# Binder variants against a pentapeptide repeat-containing protein

The target is a pentapeptide repeat-containing protein from Morganellaceae, possibly a single domain of it.

Target sequence: MINLYFESTDEIKKIDSDTLDGYDFSGELLHTAIFEGLSLQHASFEQANLRSANFAYCILNNTNFTSSLLMNTNFLGASLINCKLVNSKLSGAFFQDANLEGANLKNADLFAVNMNNANLKGANMNASRIMDATFTNAIFDKNTIWPEGFSPLKAGAKYVD

Starting minibinder: MSEKQEKIAEEIAKELEKILKEAVEKGDKDDEKIKEKLKKVIKEKIKNFNLLEISAIIHLVDRKIKIEYVKKFGDVLSEALEEAVDEVAEEQKQ

Modelled complex:
């Protein structure tokens, strides 16, 4: 039994499961949902509406956010290793201190995204509007994929071997 | 300042909800017309803030809009917020 709370309503979503790992939230309306600190490894949020949801300090490794609405979503300090963010709308999302190692952000919209201090090693950052995101002290390596013409070093990211 | 951003976000949310409440009461199904009304309000309120401030304000707006409107107008509201921010950002480059 897991209670899911929201910032925009007093309604509680009751999830009849002992874990959210592997749970299928595909297509659900989860606007302002509070997941902070939870484990959601291998969960699916495919095509979910997660606008302004809180995933701070979550363990989201291998979680599927493909084609999801993630505008203004909080991923502060979250672990997103090998997660799928393909085609997601991330405008205004916060990934400060997040671990995105190996994550796939292909075709994601990164307008006004904060990735300061994030771990981007091995990530696919071939995303749109990356010039409007911040990368101060983010780290990347030889396996990180960047859009043509974008310089992570000029954006303040740091190369590590 | 955080306090100023909070006040602006409350004003935006209140005005957007007024527009959405009116649309429900009139049975207005013209999503494009509703979107343009929402966008006009958002742009006017955020036009003098920088990109990072705008992001913070919109995040606060999201937390203030009642779920009943998100359930009914989520796509239209999301488009209005995104387009307003995009247009203000483009206007600030000129």
């Amino acid at each position: 039994m897991i209670n899911l709370y929201f910032e925009s309503t007093d309604e509680i979503k009751k999830i009849d499961s002992d874990t959210l790992d592997g749970y299928d939230f595909s297509g659900e309306l989860l606007h302002t949902a509070i997941f902070e600190g939870l484990s959601l490894q291998h969960a699916s949020f495919e095509q979910a509406n997660l606008r302004s949801a809180n995933f701070a300090y979550c363990i989201l490794n291998n979680t599927n956010f493909t084609s999801s609405l993630l505008m203004n979503t909080n991923f502060l300090g979250a672990s997103l290793i090998n997660c799928k963010l393909v085609n997601s709308k991330l405008s205004g999302a916060f990934f400060q201190d997040a671990n995105l190692e190996g994550a796939n952000l292909k075709n994601a919209d990164l307008f006004a995204v904060n990735m300061n201090n994030a771990n981007l090693k091995g990530a696919n950052m071939n995303a749109s509007r990356i010039m409007d995101a911040t990368f101060t002290n983010a780290i990347f390596d030889k396996n990180t994929i960047w859009p043509e013409g974008f310089s992570p070093l000029k954006a303040g990211a740091k190369y590590v071997d | 300042m955080s306090e100023k951003q909070e006040k602006i976000a409350e004003e935006i949310a209140k005005e957007l909800e007024k527009i959405l409440k009116e649309a429900v009461e009139k049975g207005d199904k013209d999503d494009e017309k509703i979107k343009e009304k929402l966008k006009k309000v958002i742009k006017e309120k955020i036009k003098n803030f920088n990109l990072l401030e705008i992001s913070a304000i919109i995040h606060l707006v999201d937390r203030k809009i009642k779920i009943e409107y998100v359930k009914k107008f989520g796509d239209v509201l999301s488009e209005a917020l995104e387009e307003a921010v995009d247009e203000v950002a483009e206007e600030q480059k000129q």

Every effect reported here rests on a model's assessment of a predicted interface, so structures and outcomes alike are computed rather than measured.

## Binder helices 3 and 4

The first candidate combines His59→Glu and Asp62→Lys in helix 3 with Glu82→Lys in helix 4, and is expected to reduce affinity greatly. In the starting binder, His59 hydrogen-bonds to the backbone of target Asn72, Asp62 forms a salt bridge with target Arg51, and Glu82 lies near target Asp109. The candidate cannot be placed reliably. Repulsion between binder Lys62 and target Arg51 is one plausible cause.

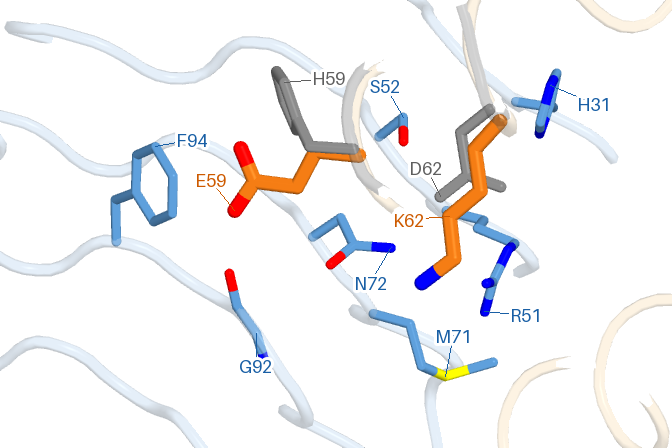
Asp62→Lys and His59→Glu laid onto the starting pose near target Arg51 and Asn72, with old side chains gray, new ones orange and target residues blue. Here and below, any dashes link polar atoms that lie close in one sampled model; the discussion ignores those that don't recur across predictions.

Leu51→Pro, in helix 3, leaves predicted affinity about the same. Either nonpolar residue rests against target Phe111, which may explain the tolerance. Added contacts elsewhere, with target Ser52 and Met71, bring no evident benefit, and the start remains the running best.

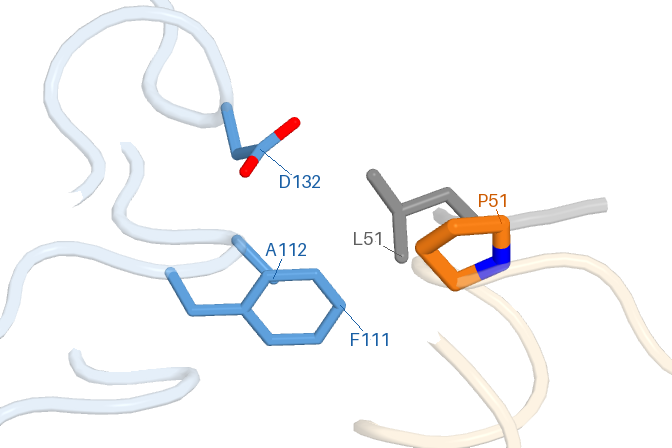
Leu51→Pro beside target Phe111, Ala112 and Asp132.

Glu82→Trp is expected to reduce affinity and is set aside. It removes a negative charge near target Asp109, but leaves the binding geometry uncertain. The bulky indole may be hard to accommodate.

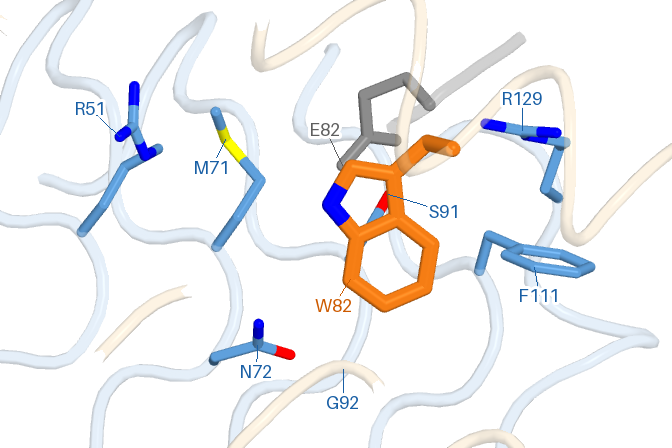
Glu82→Trp with target Arg51, Met71 and Phe111.

Pairing Ile58→Val with Asp62→His, both in helix 3, sharply reduces expected affinity. Binder Ile58 only grazes target Arg51 and Asn72, whereas Asp62 supplies a salt bridge and hydrogen bonds to target Ser52 and Asn72. Losing the carboxylate seems the likelier cause, although the candidate has no dependable pose and the mutations are not separated.

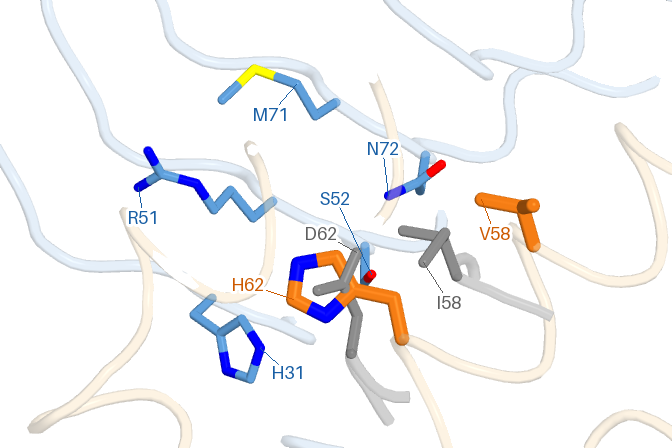
Asp62→His and Ile58→Val near target Arg51, Ser52 and Asn72.

## Around target Phe111, Asn114 and Arg129

Asp86→Glu, in helix 4, is expected to enhance affinity greatly and becomes the running best. Glutamate keeps the salt bridge to target Arg129 and also meets target Phe111, plausibly through the reach of its extra methylene. Elsewhere, binder Leu52 gains contact with target Asn114, and binder Ser55 and Ile58 with target Asn72. Other contacts disappear, including the salt bridge from binder Lys71 to target Glu11. The benefit may depend on this wider adjustment.

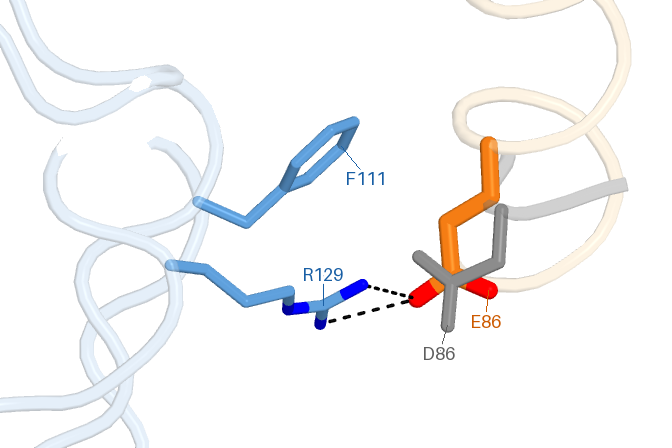
Asp86→Glu beside target Phe111 and Arg129.

With Leu52→Lys in helix 3, a large reduction in affinity is expected. Leucine lies against target Asn114, while lysine finds no lasting partner, and helix 3 loses contacts with target Asn72 and Phe94. A long, charged side chain may be a poor match for this uncharged patch.

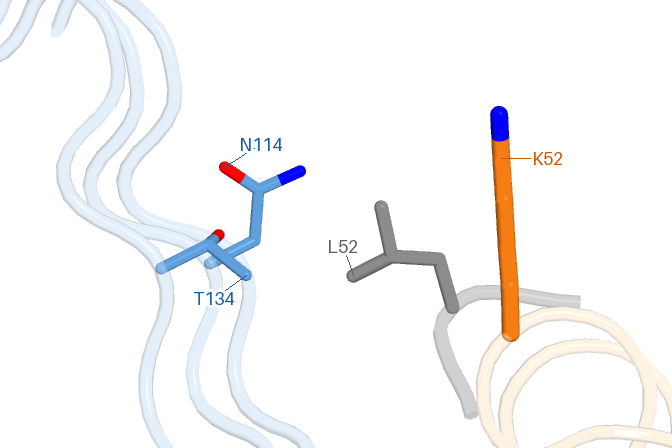
Leu52→Lys near target Asn114 and Thr134.

Leu52→Asn together with Ser78→Asn, in helix 4, is expected to enhance affinity, and both are carried forward. Binder Asn52 preserves the contact with target Asn114 and adds a hydrogen bond to target Thr134, which a leucine side chain cannot make. Binder residue 78 only brushes the target before and after. The contacts point toward position 52, but neither mutation is tested alone.

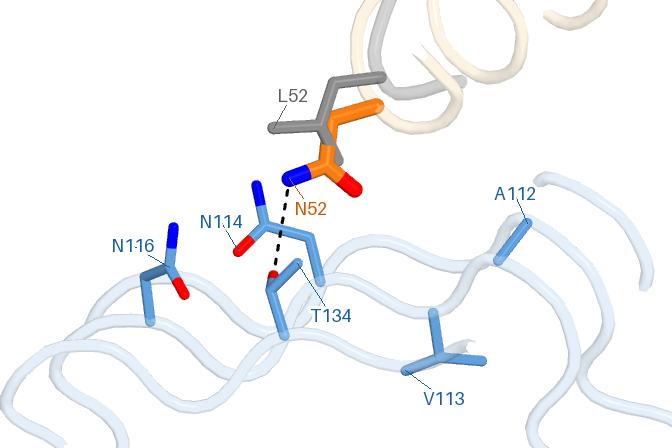
Leu52→Asn among target Asn114, Asn116 and Thr134.

Asn52→Arg is expected to reduce affinity markedly. Asparagine's packing and hydrogen bond give way to glancing contact with target Asn116 and Thr134, and binder Ser55 loses its hold on target Asn72 and Gly92. As with lysine, a long cation appears unable to settle here.

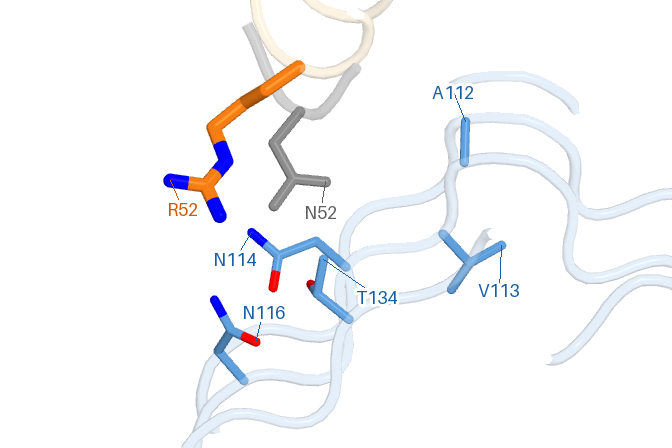
Asn52→Arg among target Asn114, Asn116 and Thr134.

The helix 4 pair Val70→Met and Glu86→His greatly reduces predicted affinity and is dropped. Methionine retains valine's contact with target His31 and also reaches target Leu29. Histidine trades the salt bridge with target Arg129 for a hydrogen bond and no longer meets target Phe111, while helix 3 also loses contacts. The missing charge pair is a reasonable explanation, though methionine may contribute.

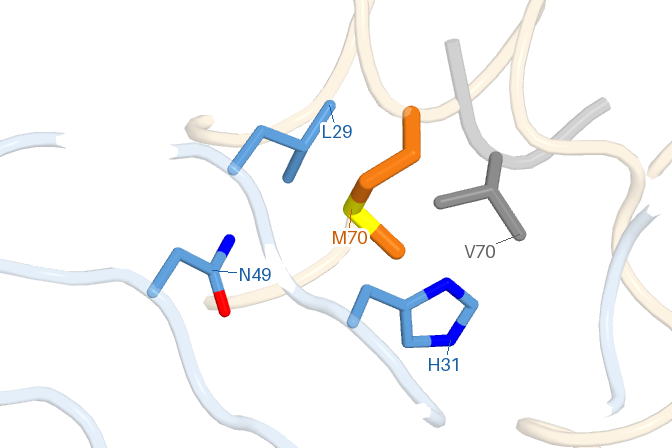
Val70→Met beside target Leu29, His31 and Asn49.

## From target Asn72 to Arg129

A candidate carrying Ser55→Leu, His59→Lys and Glu82→Asp is expected to enhance affinity and becomes the running best. Binder Leu55 gives up serine's hydrogen bonds with target Asn72 and Ala112 and merely skims the surface. Binder Lys59 leans on target Asn72, replacing histidine's hydrogen bond there and its packing against target Ser52 and Phe94. Binder Asp82 keeps the salt bridge to target Arg51 that Glu82 makes by this stage.

Elsewhere, binder Asp62 regains a hydrogen bond to target Asn72 and binder Asn78 meets target Met71, but binder Leu51 and Ile58 lose packing. These mixed changes do not clearly explain the gain.

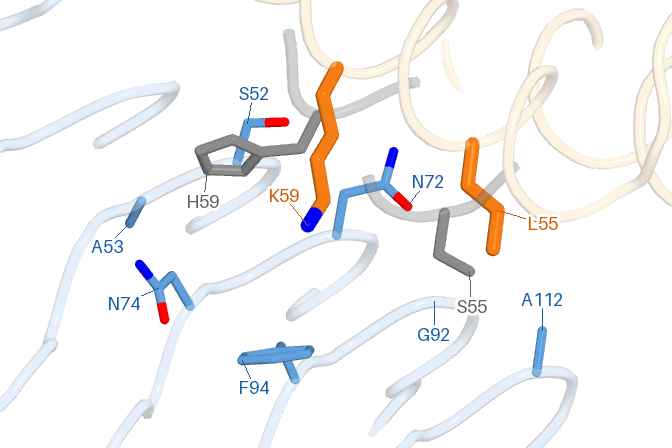
His59→Lys and Ser55→Leu near target Asn72, Gly92, Phe94 and Ala112.

The reversion Glu86→Asp is expected to leave affinity essentially unchanged, so glutamate stays. Aspartate still pairs with target Arg129, losing both the contact with target Phe111 and an unfavorable approach to target Asp109. These effects may cancel, suggesting that glutamate's earlier advantage depends on the surrounding sequence.

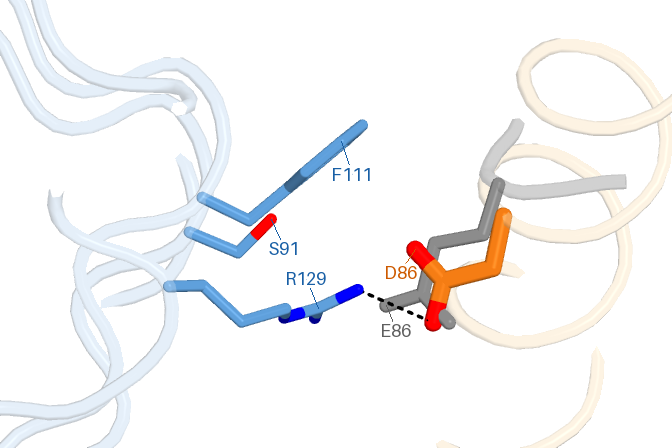
Glu86→Asp with target Ser91, Phe111 and Arg129.

## Around target His31, Arg51 and Met71

On its own, Asp62→Lys is expected to reduce affinity severely. The aspartate sits against target His31, pairs with target Arg51 and hydrogen-bonds to target Ser52 and Asn72. With lysine, no trustworthy pose emerges. This single mutation supports the inference that the site calls for a compact, negatively charged hydrogen-bond acceptor.

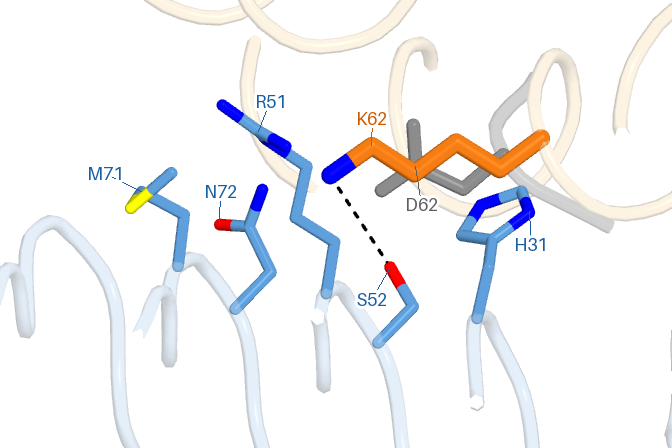
Asp62→Lys among target His31, Arg51, Ser52 and Asn72.

Combining Arg63→Tyr in helix 3 with Val70→Tyr and Asn78→His brings a large expected reduction in affinity. Binder Tyr63 touches target Glu7 and Thr32 but cannot maintain arginine's salt bridge to the former. Binder Tyr70 keeps target His31 and loses target Leu29, while binder His78 adds contacts with target Asn49 and Arg51. The lost charge pair and the bulkier rings could each be responsible.

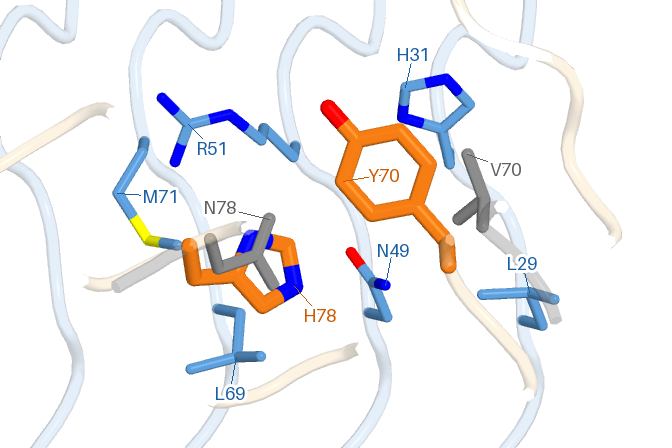
Asn78→His and Val70→Tyr near target Leu29, His31, Asn49 and Arg51.

Lys59→Asn, Asp62→Asn and Asn78→Asp together are expected to reduce affinity greatly. Binder residue 59 shifts from target Asn72 to a hydrogen bond with target Ser52. Binder Asn62 still bonds to that serine, but loses the salt bridge to target Arg51 and the hydrogen bonds to target His31 and Asn72. Binder Asp78 forms its own bridge to the arginine, which apparently cannot offset the other changes.

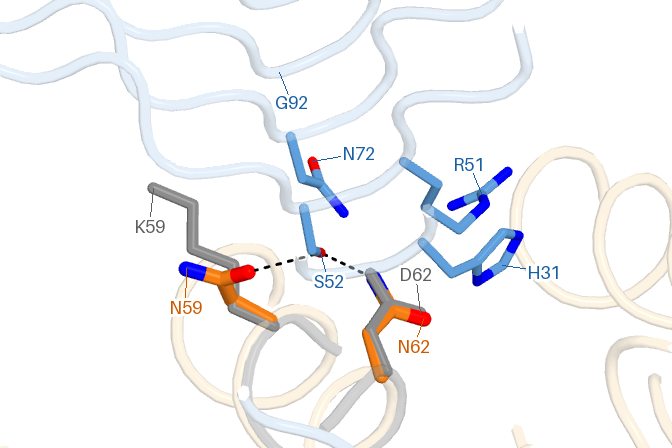
Asp62→Asn and Lys59→Asn near target His31, Arg51, Ser52 and Asn72.

Phe49→Glu, in a binder loop, combined with Asn78→Asp has little predicted effect on affinity, and neither is kept. Neither loop residue engages the target consistently. Binder Asp78 stays against target Met71 and adds a hydrogen bond to target Asn49 and a salt bridge to target Arg51. The contacts do not explain why these additions yield no gain.

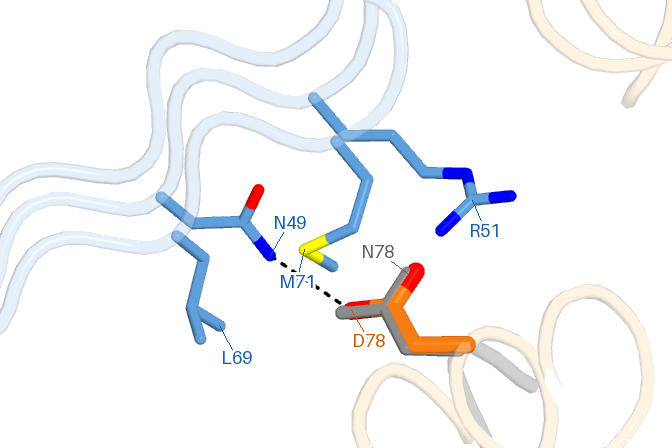
Asn78→Asp beside target Asn49, Arg51 and Met71.

Asn78→Leu is expected to reduce affinity and is not retained. Asparagine rests on target Met71, whereas leucine lies against target Arg51. A purely nonpolar side chain may be less suitable beside that charged residue.

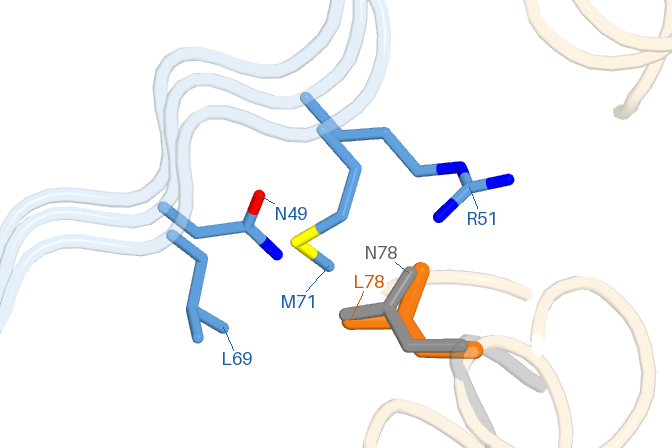
Asn78→Leu beside target Asn49, Arg51 and Met71.

## The interface as a whole

The best design overall carries Leu52→Asn, Ser55→Leu, His59→Lys, Ser78→Asn, Glu82→Asp and Asp86→Glu. Its interface is modelled with confidence, and its predicted affinity is far above that of the start.

Final sequence: MSEKQEKIAEEIAKELEKILKEAVEKGDKDDEKIKEKLKKVIKEKIKNFNLNEILAIIKLVDRKIKIEYVKKFGDVLNEALDEAVEEVAEEQKQ

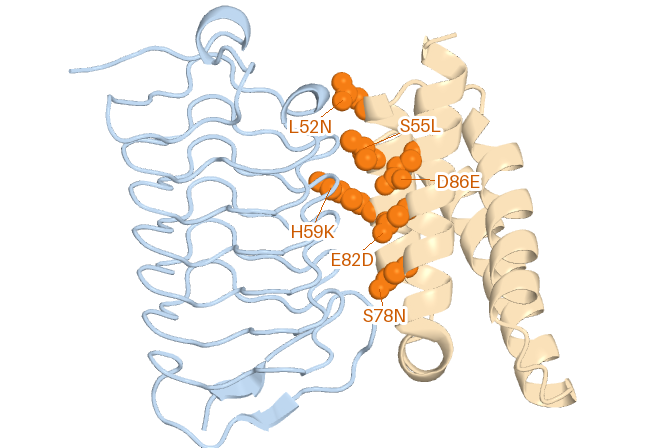
The final complex, with the target pale blue, the binder pale orange and side chains that differ from the start as orange spheres.

The predictions favor acidic binder residues facing the target's arginines. The clearest is Asp62, which pairs with target Arg51 amid several hydrogen bonds. Binder Asp82 shares that arginine, and an acid at position 86 pairs with target Arg129, with glutamate matching or exceeding aspartate depending on context. Modest polar side chains are favored at binder positions 52 and 78, both asparagine here.

The favored design also sets binder Lys59 against target Asn72, binder Val70 against target Leu29 and His31, and binder Arg63 and Lys93 in salt bridges with target Glu7 and Asp132, respectively, although none of these contributions is isolated. On the binder, the predictions argue against removing or reversing the charge at 62, placing long cations at 52, and introducing tryptophan at 82 or leucine at 78.